# Variants of a minibinder against HscB

The target is the co-chaperone protein HscB homolog from Aeromonas salmonicida.

Target sequence: MNHFELFGLVEGFELDTRKLADTYRQLQTQFHPDRFATAPEREQLVAVQRAAQINDAYTTLKTPLRRAEYLLSLRGTDIRGEQQTLQDTSFLMQQLEWRERLADLKGEADPEGAIKDFRQEIGHDHQLLMQQLTLTLAAGDDLIAADCVRKLKFVDKLLEELERFEDSLFES

Starting binder sequence: SDPDVEELKRLAEEAERALNAGDEKEFLEAIVEFYRAYKRAMKKWEEAGGGDLELYSAIQSLIEIVLNLYRRYFYVAANS

Here is the predicted structure of the unmutated complex.
């Protein structure tokens, strides 16, 4: 039983997040340890295993990028495989340029304005990658979808670092 | 023996040492310094007329080494 089946969801990248959250709460209640406190030890162990399975499935399906990676694995594509490192040189060069811009923010006269402009540029590319990921998963173009996942992991990491830099500007 | 190529080699070696030591901060700093030096070397090559294909090949080989280090960095980070 895969994660989508556990939650009564149709297998796919786009899903009903409200149904996902509601089903998670129902499954947590059904398999909560308190419901098995007086049950035989074997039933208590099964309940613990089911609770772990439910939590793992929820955390995987809740996050779009982890959901995409999981969906690709069900289709036989492993983005973490030895030959599956990102090969797009043009994209990696862009990432070096963005790393330099991030490093240069400390010297900006108007760091808030520079962060705003930088976030908008990164956000535009993130949106395009998410659109491509959605379309390629729907079309079954799983090798292209896997590349989108790899690129989005690079972009997400940079956005997290930009957010941390921005937060550091407002600390006293 | 080109000074720009020697600087790029040194910075790539610094990046590799930092990556192997698990020092994320030093690795990312070395990558940025490498990229700055790479841009300077490429600008000088272009201003000289862009005809020295052996120099071009040497510079491109070094950026490829650094891009491979960056792939290694992200493969580990993305899968942790």

All structures and effects on binding are computed predictions, and none has been measured.

## Trial 1: Y75->V

Binder Y75, on helix 3, rests against target T85. Mutating it to valine is predicted to be harmless but brings no gain, so the starting design remains the baseline. V75 only grazes target G81 and T85, suggesting that the ring contributes little.

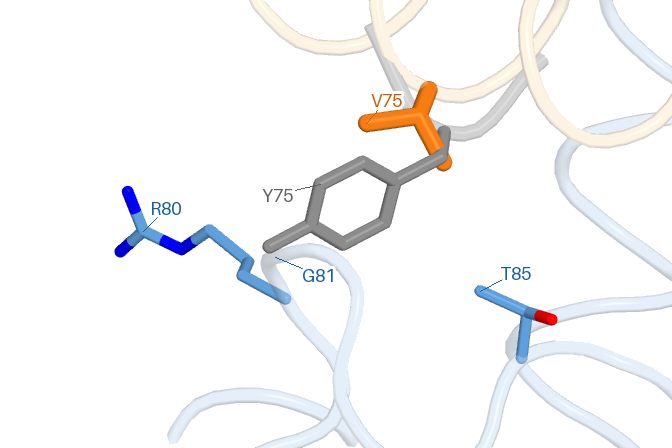
Y75->V near target R80, G81 and T85, with the old side chain in gray, the new one in orange and target residues in blue. Dashes in these pictures mark polar contacts in a single prediction; the text goes by what most predictions agree on, which may be fewer bonds.

## Trial 2: A78->W

This mutation enlarges a helix 3 alanine whose backbone hydrogen-bonds to target K153. The variant is level with the baseline by the score and is not kept. W78 reaches target E69, I79, R80, V149 and K153, but the wider contact may only compensate for the lost hydrogen bond.

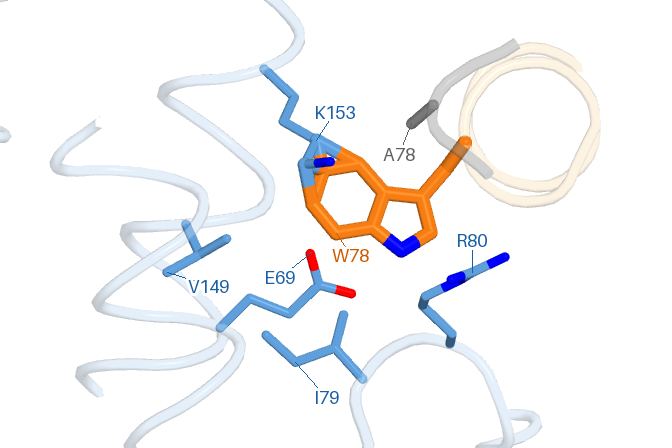
A78->W with target E69, I79, R80, V149 and K153.

## Trial 3: V32->H

On helix 2, binder V32 lies against target R99 and E100. Histidine here is predicted to be very harmful and is rejected. H32 touches target E100 and A103, while binder R36 loses its salt bridges to target E100 and D104, and binder I31 leaves target L96. The larger, polar ring probably disturbs the seating of the helix.

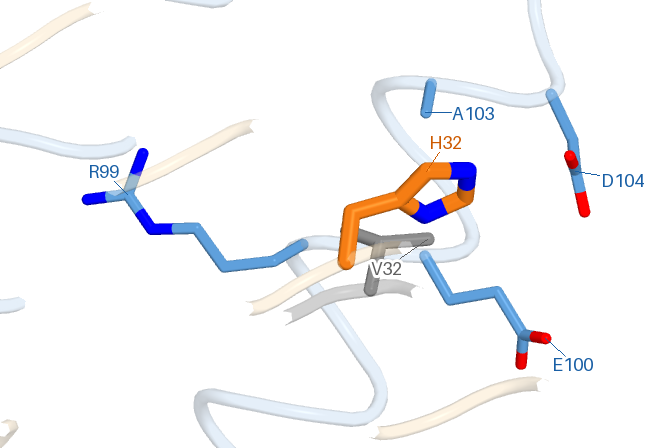
V32->H with target R99, E100, A103 and D104.

## Trial 4: Y75->Q

Glutamine replaces the binder tyrosine that contacts target T85. Predicted binding is essentially unchanged, and the baseline stands. Q75 barely reaches T85. Since a polar side chain serves as well as valine or tyrosine, this position appears tolerant.

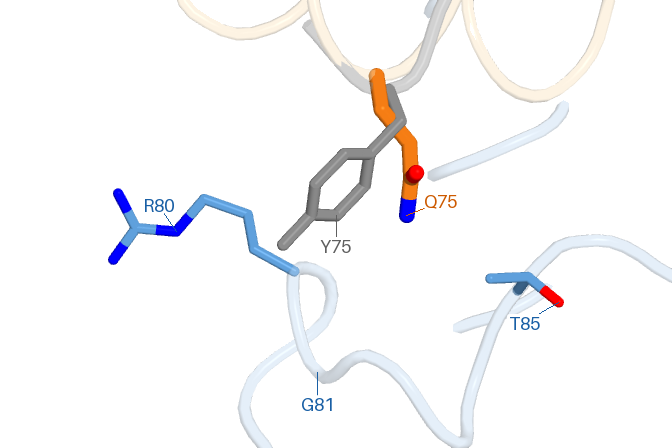
Y75->Q beside target R80, G81 and T85.

## Trial 5: K39->Y

Binder K39, on helix 2, forms a salt bridge with target E100. The tyrosine variant is expected to be a much weaker binder and is discarded. Its placement on the target is too uncertain to assign contacts. Losing a positive charge beside the acidic E100 is a plausible cause, as is the ring's bulk.

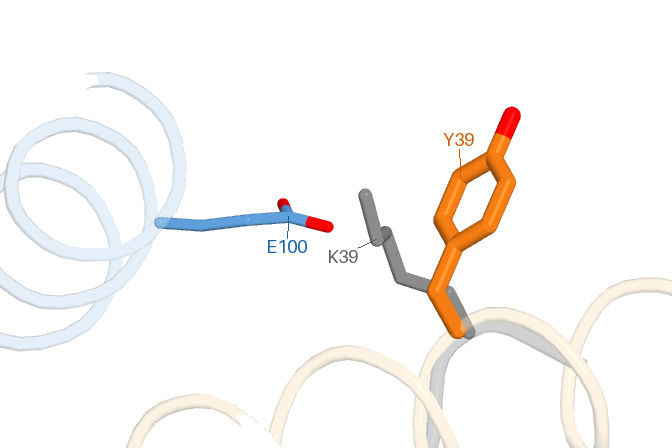
K39->Y with target E100.

## Trial 6: Y75->V and A77->L

On binder helix 3, Y75 touches target T85, whereas A77 has no stable partner. The double mutant is slightly superior by the score and becomes the baseline. V75 makes no lasting contact, L77 lies against target K153 and K157, and binder F74 gains target R150. Because Y75->V alone is neutral, the gain probably comes from leucine covering the nonpolar stems of the lysines.

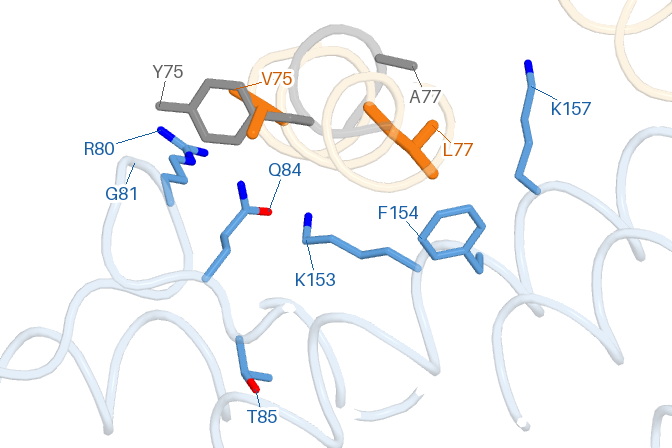
Y75->V and A77->L near target T85, K153, F154 and K157.

## Trial 7: L67->F and Y70->L

Both sites are on helix 3. Binder L67 contacts target L92 and M93, while binder Y70 touches target Q95, L96 and F154 and hydrogen-bonds to R99. The pair is predicted to be neutral and is not adopted. F67 adds target T89, and L70 meets target L92 and L96 but cannot form the hydrogen bond. These gains and losses may cancel.

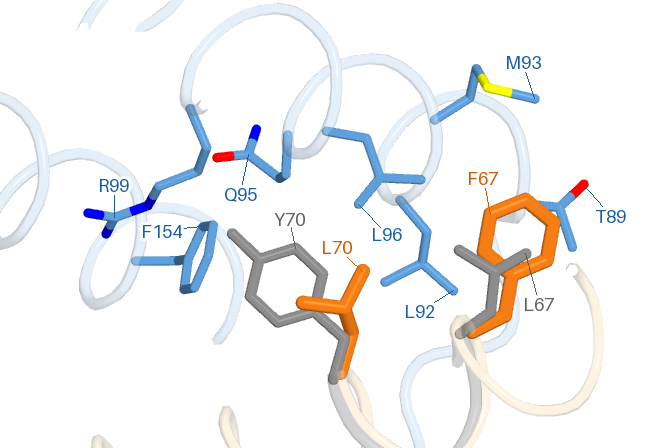
L67->F and Y70->L among target T89, L92, M93, L96, R99 and F154.

## Trial 8: V75->Y, L77->V and A78->M

Near the end of helix 3, binder V75 has no stable contact, L77 touches target K153 and K157, and binder A78 touches target K153 and forms a backbone hydrogen bond to R80. The variant is comparable by the score, so the baseline is unchanged. Y75 grazes target R80, V77 meets target F154, and M78 spreads over target I79, R80 and R150. The methionine's added packing may offset the shorter reach at position 77.

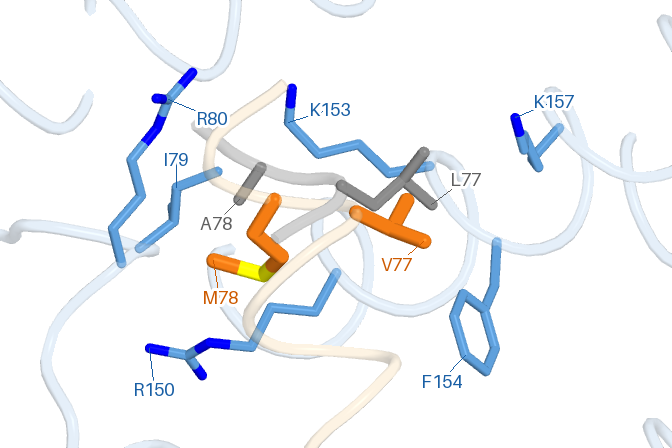
L77->V and A78->M with target I79, R80, R150, K153, F154 and K157.

## Trial 9: S61->I and L77->A

Binder S61, earlier in helix 3, has no steady partner, while L77 covers target K153 and K157. Together the mutations are predicted to be harmful, and neither is kept. Neither new residue holds a target contact, and binder A78 loses its hydrogen bond to target R80. Removing the leucine is the likelier cause, in line with trial 6, although an effect of I61 cannot be excluded.

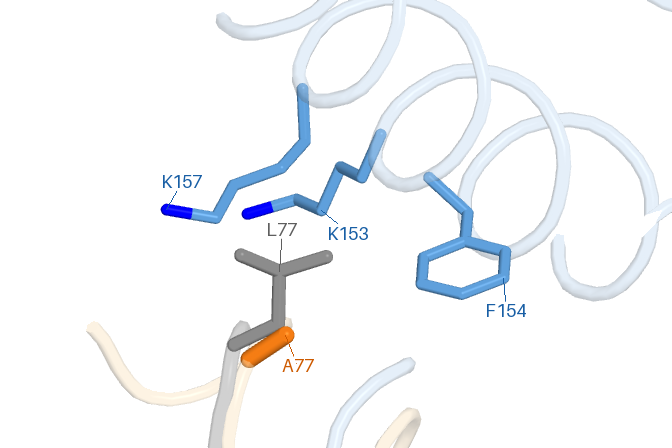
L77->A opposite target K153, F154 and K157.

## Trial 10: L67->F

Binder L67, which sits against target L92 and M93, now changes alone. The variant is expected to be a slightly stronger binder and becomes the baseline. F67 keeps both partners and adds target T89 and L96. Binder Y38 also gains target M93 and binder V66 gains target L96, although binder I31 and Y70 lose L96. The larger ring seems to fill this mostly hydrophobic patch more completely.

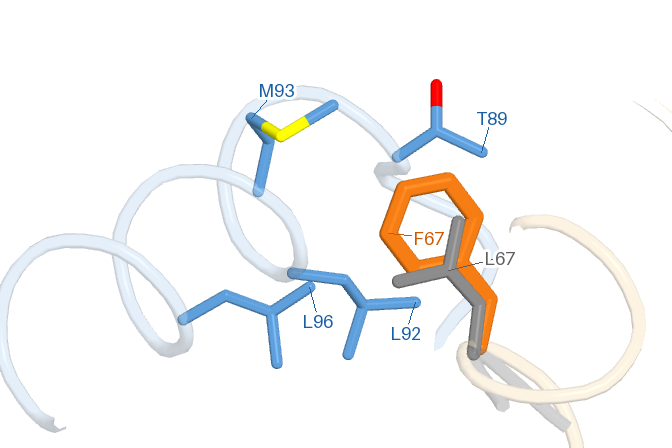
L67->F against target T89, L92, M93 and L96.

## Trial 11: Y73->L and F74->I

Both helix 3 rings touch target F154, and binder F74 also reaches target I79, R150 and K153. The aliphatic pair is inferior by the score and is dropped. Both new residues still touch F154, but I74 loses I79 and K153, and binder E24 now lies near the like-charged target E161. Reduced packing and repulsion may both contribute, and the effects of the two mutations cannot be separated.

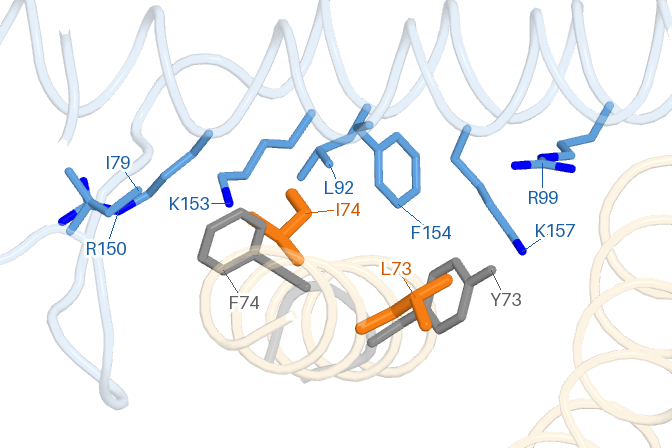
Y73->L and F74->I near target I79, R150, K153 and F154.

## Trial 12: E13->K, L77->A and A78->M

Binder E13, on helix 1, has no stable target contact. In this baseline, binder L77 touches target F154 and K157, and binder A78 rests on target R80 with a backbone hydrogen bond. The triple mutant is expected to be a weaker binder and is set aside. K13 finds no partner, A77 retains only F154, and M78 trades R80 for target R150 and K153. As in trial 9, shortening L77 is a plausible cause, though it is not isolated.

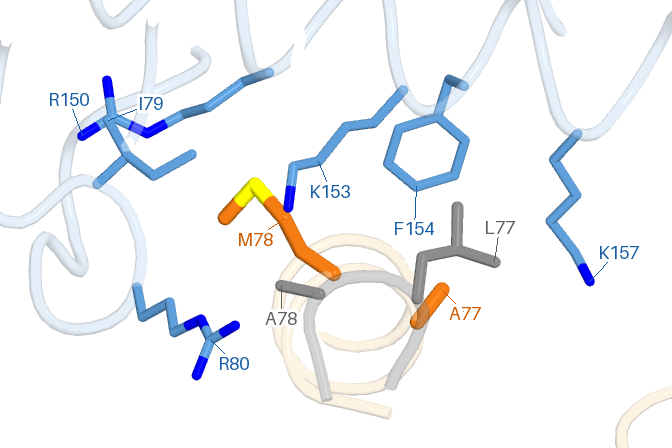
L77->A and A78->M with target R80, R150, K153, F154 and K157.

## Trial 13: I63->V, Y70->L and F74->A

Three helix 3 side chains shrink. Binder I63 touches target M93 and L96; binder Y70 contacts target L92, Q95 and F154 and hydrogen-bonds to R99; binder F74 meets target I79, R150, K153 and F154. The combination is predicted to be helpful and becomes the baseline.

V63 only brushes target M93, L70 lies on target L92, L96 and F154, and A74 keeps just F154. Binder R71 gains a hydrogen bond to the backbone of target T85, while binder I31 and V75 pick up target L96 and E82, respectively. Less bulk may let the helix settle more favorably, but no single mutation can be credited.

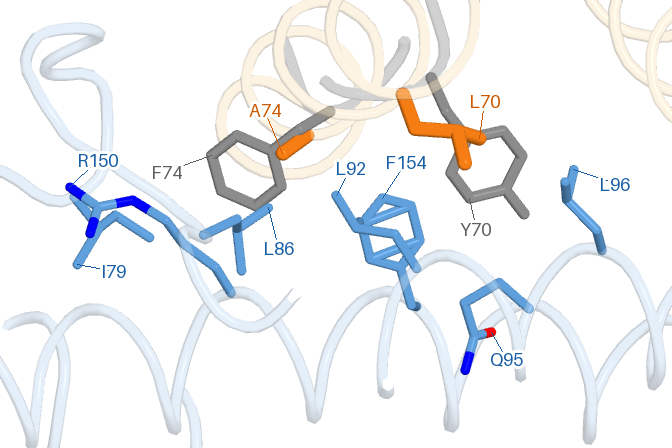
Y70->L and F74->A among target L86, L92, L96, R150 and F154.

## Trial 14: F67->L, L70->F and A74->F

Along helix 3, binder F67 contacts target T89, L92 and M93, binder L70 contacts target L92, L96 and F154, and binder A74 touches F154. The variant is far inferior by the score, and the baseline holds. L67 loses T89, while F70 adds target Q95 and F74 adds target L86, F91 and L92. However, binder Y35 and Y38 leave target M93, and binder R71 loses its bond to target T85. Rings at both 70 and 74 may displace neighboring contacts, compounding the loss of F67.

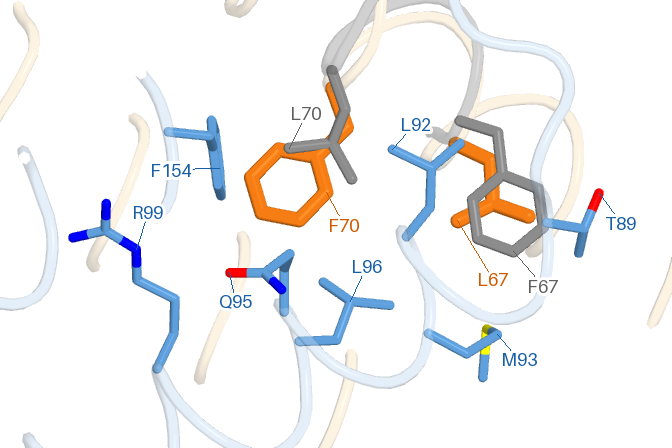
F67->L and L70->F with target T89, L92, M93, Q95, L96 and F154.

## Trial 15: R36->K

Binder R36, on helix 2, forms salt bridges with target E100 and D104. Lysine is predicted to be harmless but no better, so arginine stays. K36 still rests against E100 but pairs only with D104, suggesting that either positive side chain can serve here.

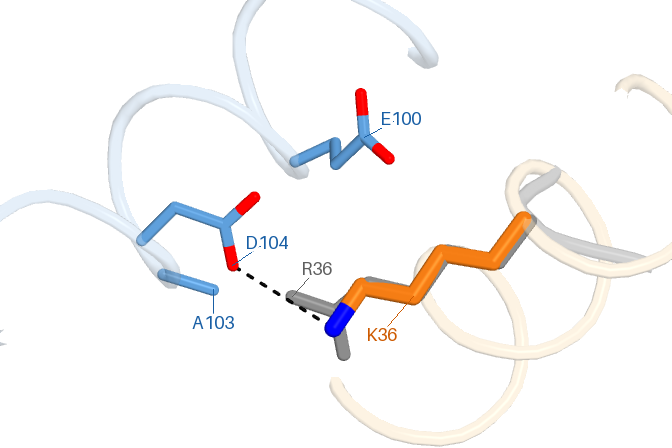
R36->K near target E100, A103 and D104.

## Final design

The best design overall comes from trial 13 and carries I63->V, L67->F, Y70->L, F74->A, Y75->V and A77->L. It is far superior to the start by the score, and its interface is predicted with confidence.

Final binder sequence: SDPDVEELKRLAEEAERALNAGDEKEFLEAIVEFYRAYKRAMKKWEEAGGGDLELYSAIQSLVEIVFNLLRRYAVVLANS

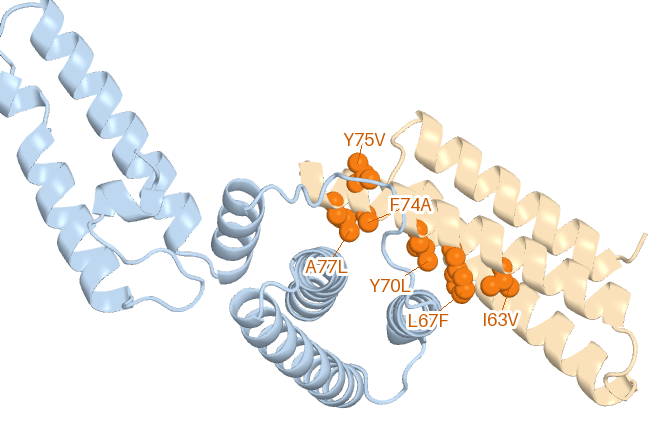
The final complex, with the target in pale blue, the binder in pale orange and side chains that differ from the start as orange spheres.

## What the predictions favor

The predictions favor hydrophobic coverage of target L92, M93, L96 and F154, supplied by binder I31, Y35, Y38, V66, F67, L70, Y73 and A74. Placement of bulk appears to matter more than its amount. Phenylalanine is slightly preferred at binder position 67, while smaller residues at 63, 70 and 74 are favored as a set. Position 77 suits a leucine, long enough to reach target K153 and K157.

Around this core, binder positions 36 and 39 suit positive side chains facing the acidic patch of target E100 and D104. Binder E24 pairs with target K157, and binder R71 hydrogen-bonds to the backbone of target T85 and L86, although neither binder residue is varied. Position 75 is tolerant, and extra bulk at 78 shows no benefit.

The predictions argue against histidine at binder position 32, tyrosine at 39, combinations that cut L77 back to alanine, the L73 and I74 pair, and rings at 70 and 74 together with leucine at 67.